# Mutating a minibinder against a Bacteroides FecR family protein

The target was a FecR family protein from Bacteroides, or possibly one domain of it.

Target sequence: MKKAHGTPFRVYFHESHIEVTGTEFNIKSENIESEITLFTGSIIFQAEEGGKELPMKPAEHIVYNAHTKSIVCTNIDINEYDWRSNKYRFTDKPLQEFIEFINRSYHVNIIIKEEKLKKLKFNGTIHKNEPLTDIIEKICISLDLNEKQENNNIILF

Starting binder sequence: MSWELHVRPEGPNTAILTLVLDDDDDDDREILEESVDLNADDDDDPPLVFVFPNGYVIKIVPA

A model of the two together, with the target as the first chain:
Amino acid sequence: MKKAHGTPFRVYFHESHIEVTGTEFNIKSENIESEITLFTGSIIFQAEEGGKELPMKPAEHIVYNAHTKSIVCTNIDINEYDWRSNKYRFTDKPLQEFIEFINRSYHVNIIIKEEKLKKLKFNGTIHKNEPLTDIIEKICISLDLNEKQENNNIILF
Amino acid sequence: MSWELHVRPEGPNTAILTLVLDDDDDDDREILEESVDLNADDDDDPPLVFVFPNGYVIKIVPA
């Protein structure tokens, strides 16, 4: 039987599916959220039957919330993501990129007060299940920042 | 309850699937890993199906 380069297939989960060709990828489901990470190849994600198709490129990370129907796409360093050990290793990453990832993963709203702080580079390792307070403490110590809570937001300054 | 599926190519027609089942209140993890042939020999390839105790289903089918 002839095959196209890279074996095409679909993965159905909940009300969603992805169509993949010759890819390395990861899907994580927790309650009503699905996280899709593409390492190599290509993916087309469809959150619901008849909905929009969302193509993904390598290093993209999607979080889908089935309750709000929100889709948030970010980028990760695929060399820093160790799914087997449930760790994220960050090397020379802008703080803004890291905070966007944390906001999605922990369902929180961390705001960086000043634009200049968003570009500060962060290096470190965190466990995905690590308490948020520990993660924020690491950031603040590492980058000499402060934290405060305002109106259900966490402000870094 | 959460689950995690990791898929990576093994050969041109095969992939390694790793499914991790995780209880939110328990540190115990169940890990299922299989090498699967994505290029079946007939036209009516059956889907690869994982059925969870709570009734959730993951299906993998030829595109």

All structures and changes in binding described here were predicted by a computational model, and none was measured.

## The binder's strands

The first mutant, Y to F at position 56 with I to L at position 58, ranked about the same as the start and was not kept. Both sites lay in the binder's fifth strand. Either ring at 56 rested against target H14, suggesting that the hydroxyl mattered little, and L58, like the isoleucine, only grazed the target around V11 and Y12.

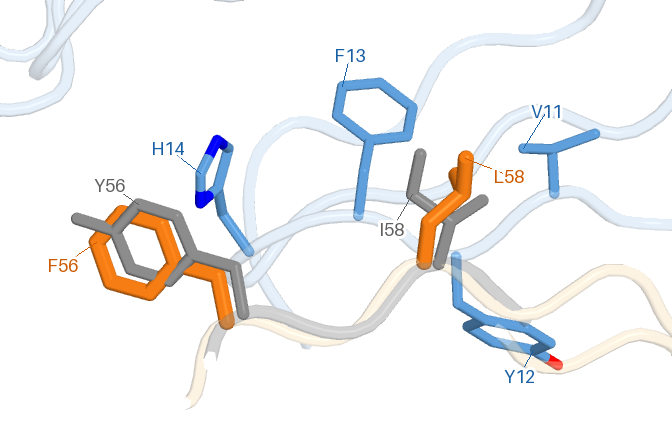
Y to F at position 56 and I to L at position 58 near target V11, Y12, F13 and H14, with old side chains gray, new ones orange and target residues blue. Here and below, any dashes link polar atoms that lie close in one sampled model; the description keeps to bonds found in a majority of the models.

E to L at position 4, together with F to L at position 52, raised predicted affinity and gave the best design so far. In the first strand, binder E4 had hydrogen-bonded to target N26 while lying against N26, K28 and W83. Leucine lost the bond but kept those neighbours, and a nonpolar side chain may have better suited the tryptophan ring and the lysine's carbon chain. Position 52 had no lasting target contact, although its contribution could not be separated.

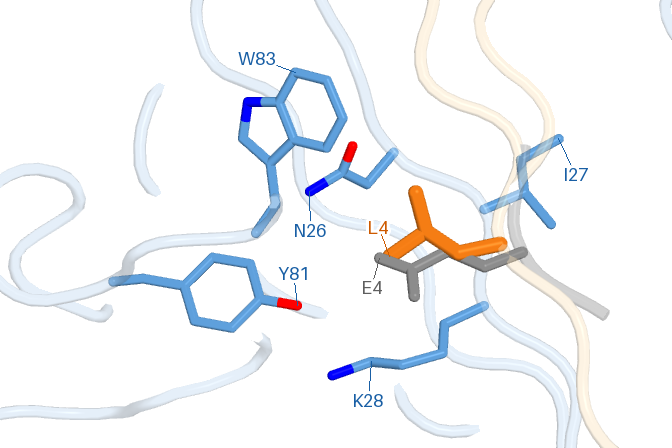
E to L at position 4, among target N26, K28, Y81 and W83.

L to V at position 17 and V to E at position 49 ranked better again, and both were carried forward. Neither site, in the second and fourth strands respectively, touched the target consistently before or after, so the contacts did not explain the gain.

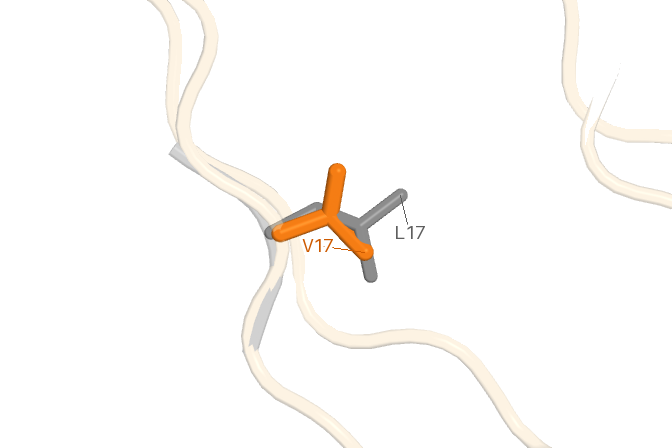
L to V at position 17, with no target residue close enough to draw.

## Around target Y12 and the T7 loop

K to E at position 59 with P to V at position 62 left predicted affinity essentially unchanged, and the pair was set aside. Binder E59 no longer lay against target Y12 but preserved the backbone hydrogen bond to it, a link that does not involve the side chain's charge. Binder position 62 only brushed the target near P8 and F9 in either form.

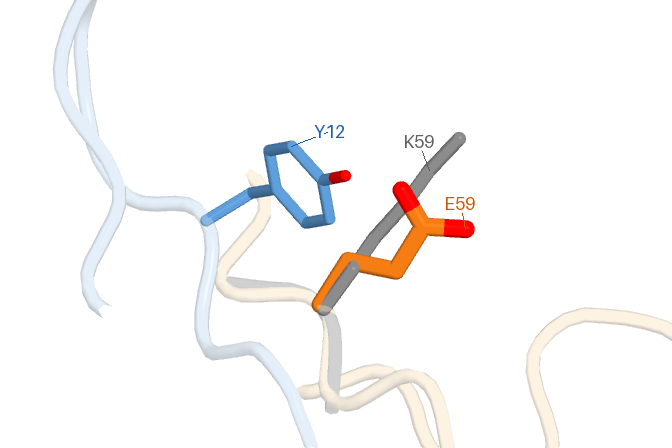
K to E at position 59, beside target Y12.

Two loop mutations, N to Y at position 13 and N to D at position 39, were computed to be neutral and were not retained. Each binder asparagine had hydrogen-bonded to target T7, and both bonds disappeared. They were apparently worth little, as is common when water can satisfy the same polar groups.

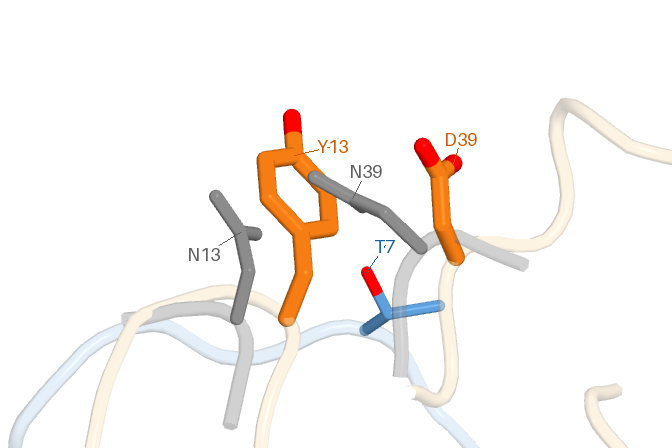
N to Y at position 13 and N to D at position 39, near target T7.

## The binder's first strand

W to Y at position 3 with L to I at position 5 ranked worse than the best design so far and was dropped. Binder W3 had spanned target F13, I27 and S29. The smaller tyrosine stayed on S29 and found a hydrogen bond to target H14, but gave up F13 and I27. Binder I5 kept its backbone bond to target I27 without the leucine's side-chain contact. Thinner hydrophobic coverage was a plausible cause.

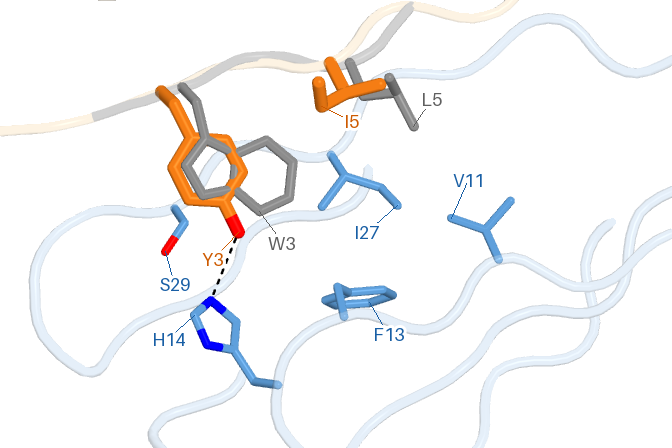
W to Y at position 3 and L to I at position 5, with target V11, F13, H14, I27 and S29.

Predicted affinity was also lower with L to M at position 4 and H to W at position 6, so neither was adopted. Methionine touched the same residues as leucine. Binder H6 had hydrogen-bonded to target E24 and N26, whereas tryptophan kept only the E24 bond, left target F39 and reached target R84. The compact histidine, able to both donate and accept hydrogen bonds, probably fitted this partly polar site better.

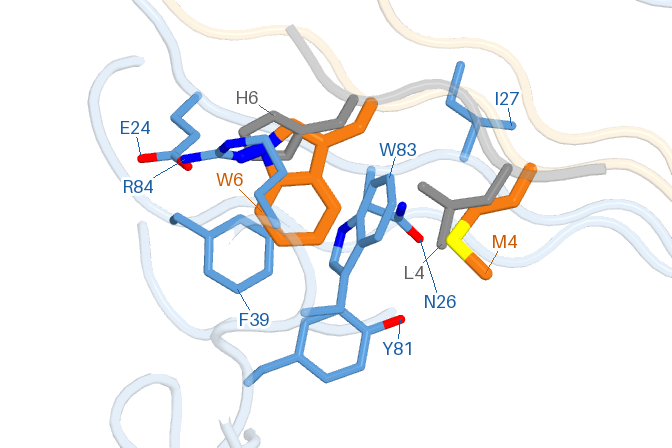
L to M at position 4 and H to W at position 6, with target E24, N26, F39, W83 and R84.

## The hydrophobic surface of target F9, V11 and I27

P to L at position 47 with I to L at position 60 was superior by the score and became the best design so far. In the fourth strand, binder L47 just reached target F9, where proline had made no lasting contact. Binder L60 sat against target F9 and V11, as isoleucine had. At the binder's tail, A63 exchanged a backbone bond to target P8 for contact with target E19. A snugger fit around F9 may have helped, but neither mutation was tested alone.

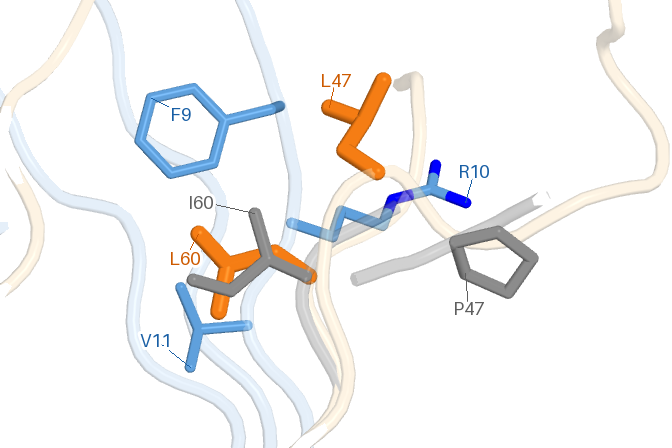
P to L at position 47 and I to L at position 60, near target F9, R10 and V11.

S to T at position 2 plus L to E at position 5 was expected to hurt binding and was discarded. Binder T2 loosened the contact that serine had made with target E30. Binder E5 retained the backbone bond to target I27 but lost the side-chain contact, and a carboxylate beside the target's nonpolar V11 and I27 was likely costly.

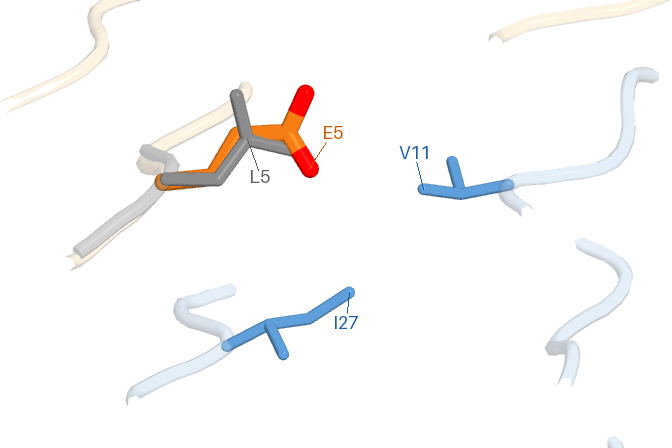
L to E at position 5, beside target V11 and I27.

## The target strand from F9 to F13

The ranking hardly moved with L to I at position 32 and K to R at position 59, and the mutant was not kept. Binder position 32 had no persistent target contact in either form, while arginine made the same backbone bond to target Y12 as lysine.

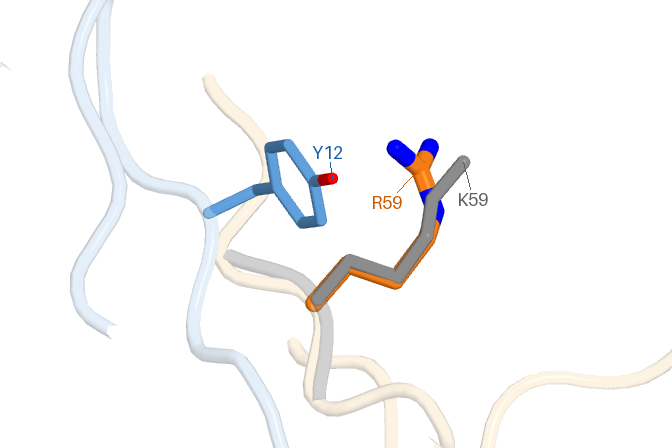
K to R at position 59, next to target Y12.

L to K at position 38 with V to F at position 61 was computed to be unfavorable and was rejected. From a binder loop, L38 had leaned on target T7 and F9, but lysine held only F9. Binder F61 preserved the valine's backbone bond to target R10 and its contact with target Y12. Either a charge beside the F9 ring or extra bulk in the paired strand could have been responsible.

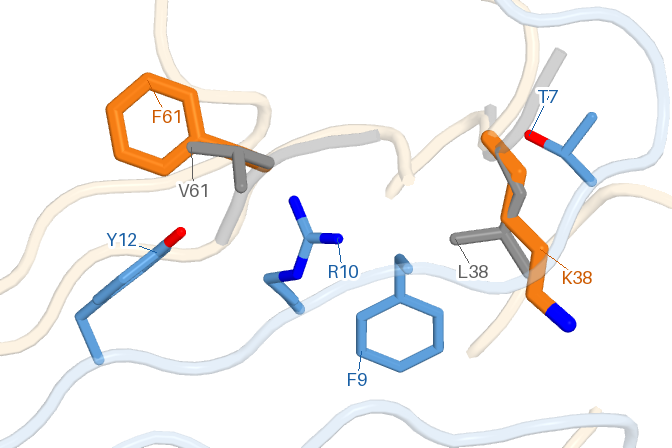
L to K at position 38 and V to F at position 61, with target T7, F9, R10 and Y12.

N to D at position 13, combined with K to R at position 59, made no real difference to predicted affinity. Aspartate still hydrogen-bonded to target T7, and arginine kept the backbone link to target Y12. The best design so far stood.

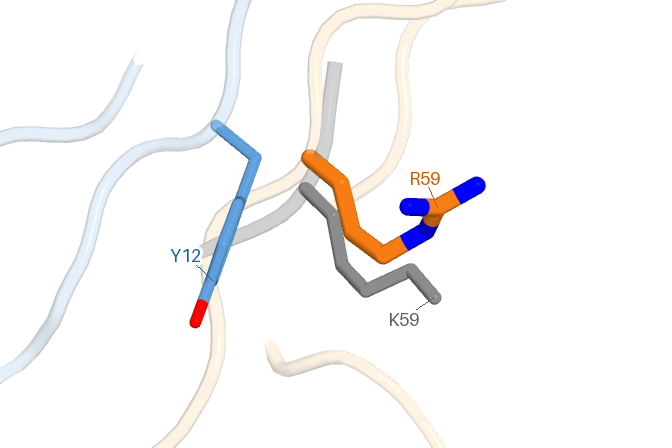
K to R at position 59, shown with target Y12.

V to T at position 57, again with K to R at position 59, was level by the score and was left behind. Both residues at binder position 57 merely skimmed target Y12, F13 and H14. This time the arginine also lay against Y12, with no evident benefit.

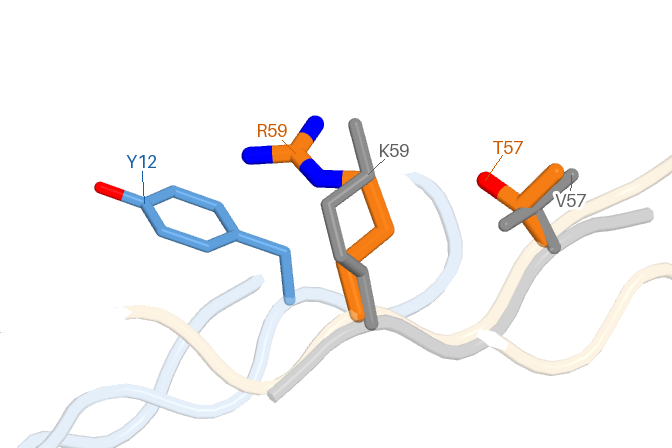
V to T at position 57 and K to R at position 59, near target Y12.

## Between target V11 and I27

With L to W at position 5 and R to N at position 8, predicted affinity was far lower, and the mutant was dropped. Binder W5 kept its backbone bond to target I27, but its side chain moved onto target V11, which binder L60 ceased to contact closely. This suggested that the large ring crowded the hydrophobic centre. Binder N8 stayed against target E24 and removed a positive charge near target R84, but any relief of repulsion was outweighed.

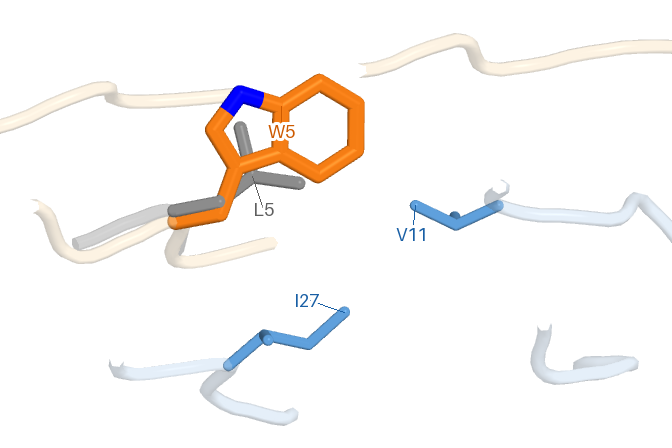
L to W at position 5, with target V11 and I27.

L to I at position 5 with V to T at position 57 ranked about level and was not taken forward. Here binder I5 kept both the backbone bond and the side-chain contact with target I27, while binder T57 remained peripheral. Isoleucine thus seemed acceptable, pointing to tyrosine at position 3 as the likelier liability in the earlier pairing, although the background had since changed.

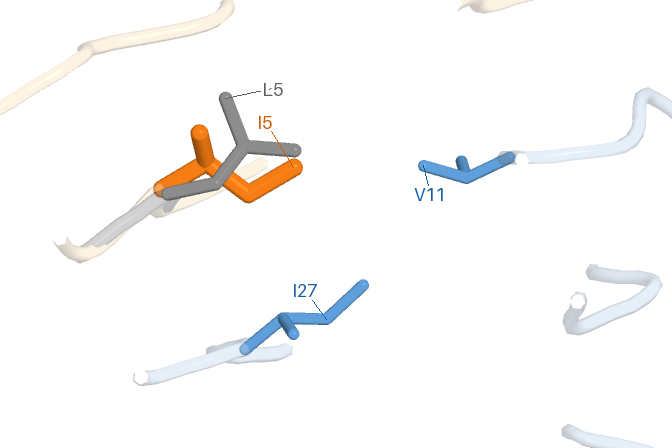
L to I at position 5, alongside target V11 and I27.

## The flanks at target F9 and H14

L to W at position 60 with A to V at position 63 was inferior by the score and was not retained. Binder W60 reached target F25 as well as F9 and V11, and binder V63 added a backbone bond to target P8 and contact with target R10. Meanwhile, binder P12, N13 and L38 all lost their hold on target T7. The extra bulk may have displaced that loop, so new local contacts did not amount to a better fit.

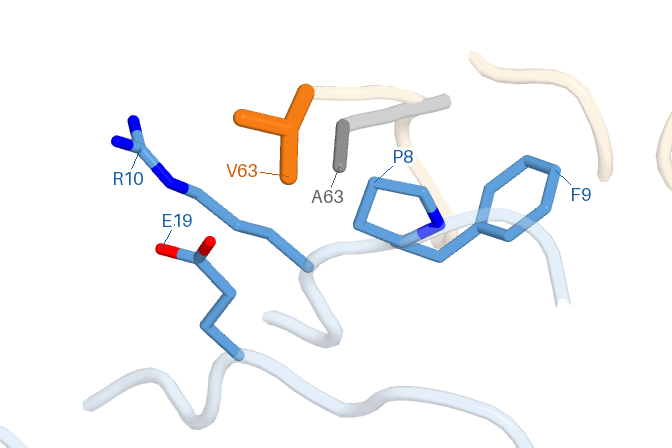
A to V at position 63, among target P8, F9, R10 and E19.

Y to R at position 56 and K to S at position 59 were together expected neither to help nor to hurt, and were passed over. Binder R56 replaced the ring contact with target H14 by a hydrogen bond. Even a small serine maintained the backbone bond to target Y12, again implying that the main chain did the work at position 59.

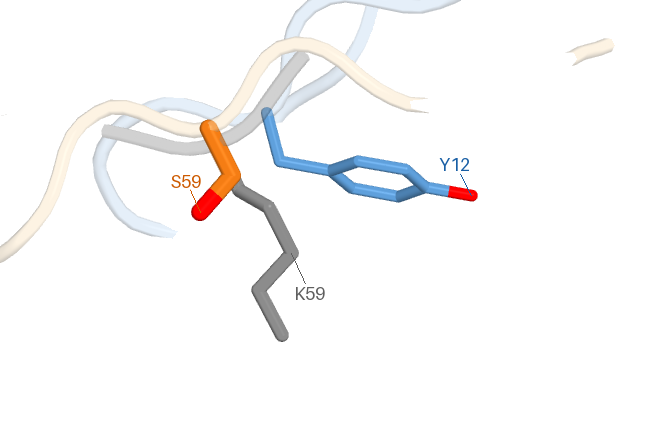
K to S at position 59, beside target Y12.

W to Q at position 3 with P to M at position 9 lowered predicted affinity and was discarded. Glutamine held the backbone bond to target S29 but lost the tryptophan's coverage of target F13, H14, I27 and S29. Methionine touched target G22 in place of the proline's partners, T23 and E24. Losing the broad aromatic surface was a likely cause, though both ends of the strand had changed.

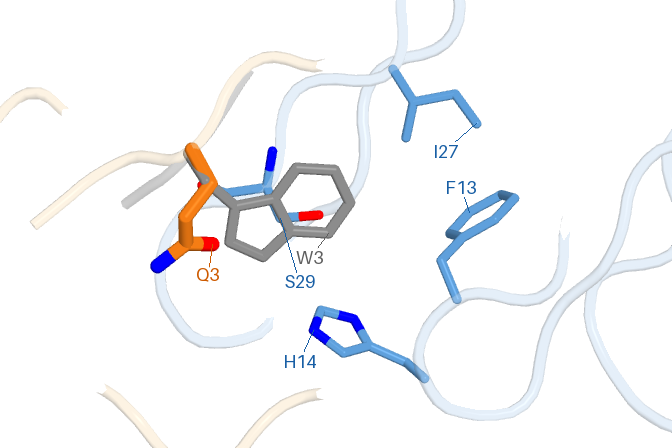
W to Q at position 3, with target F13, H14, I27 and S29.

L to V at position 38 with L to F at position 47 ranked on a par with the best design so far and did not replace it. Binder V38 still met target T7 and F9, and binder F47 engaged F9 more fully than leucine had. This patch appeared to accept several nonpolar shapes.

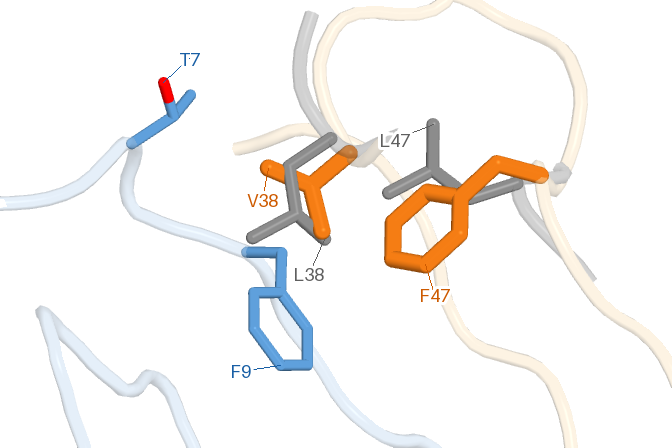
L to V at position 38 and L to F at position 47, near target T7 and F9.

## The whole interface

The best design overall ranked far better than the start, and its interface was predicted with confidence. It carried E to L at position 4, L to V at position 17, P to L at position 47, V to E at position 49, F to L at position 52 and I to L at position 60.

Final binder sequence: MSWLLHVRPEGPNTAIVTLVLDDDDDDDREILEESVDLNADDDDDPLLEFVLPNGYVIKLVPA

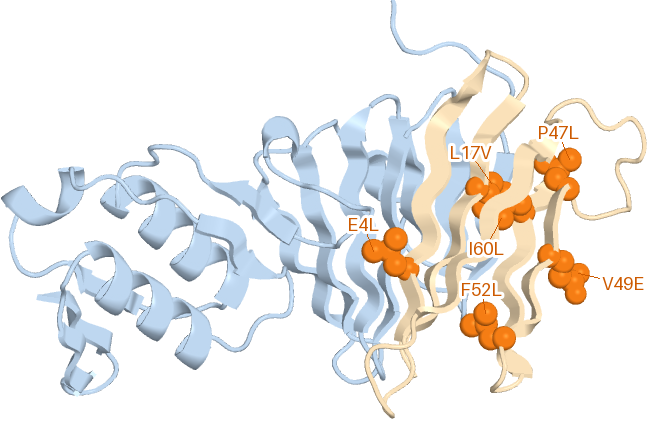
The final complex, with the target pale blue, the binder pale orange and side chains that differ from the start as orange spheres.

The predictions favored a binder that paired with the target along two strand edges. Binder positions 3, 5 and 7 made backbone bonds to target S29, I27 and F25, and positions 59 and 61 did so with target Y12 and R10.

Among binder side chains, they favored tryptophan at 3 over target F13 and I27, leucine at 4 beside target N26 and K28, and histidine at 6 bonded to target E24 and N26. Medium-sized nonpolar residues suited target F9, V11 and I27: leucine or isoleucine at binder position 5, leucine at 60, leucine or valine at 38, and leucine or phenylalanine at 47. Binder positions 13, 56, 57 and 59 tolerated substitution. Because the mutations came in pairs, each of these preferences remained an inference.

The changes to avoid, by these predictions, were a smaller residue at binder position 3, a charge at 5 or 38, and a bulky aromatic at 6, 60, 61 or especially 5.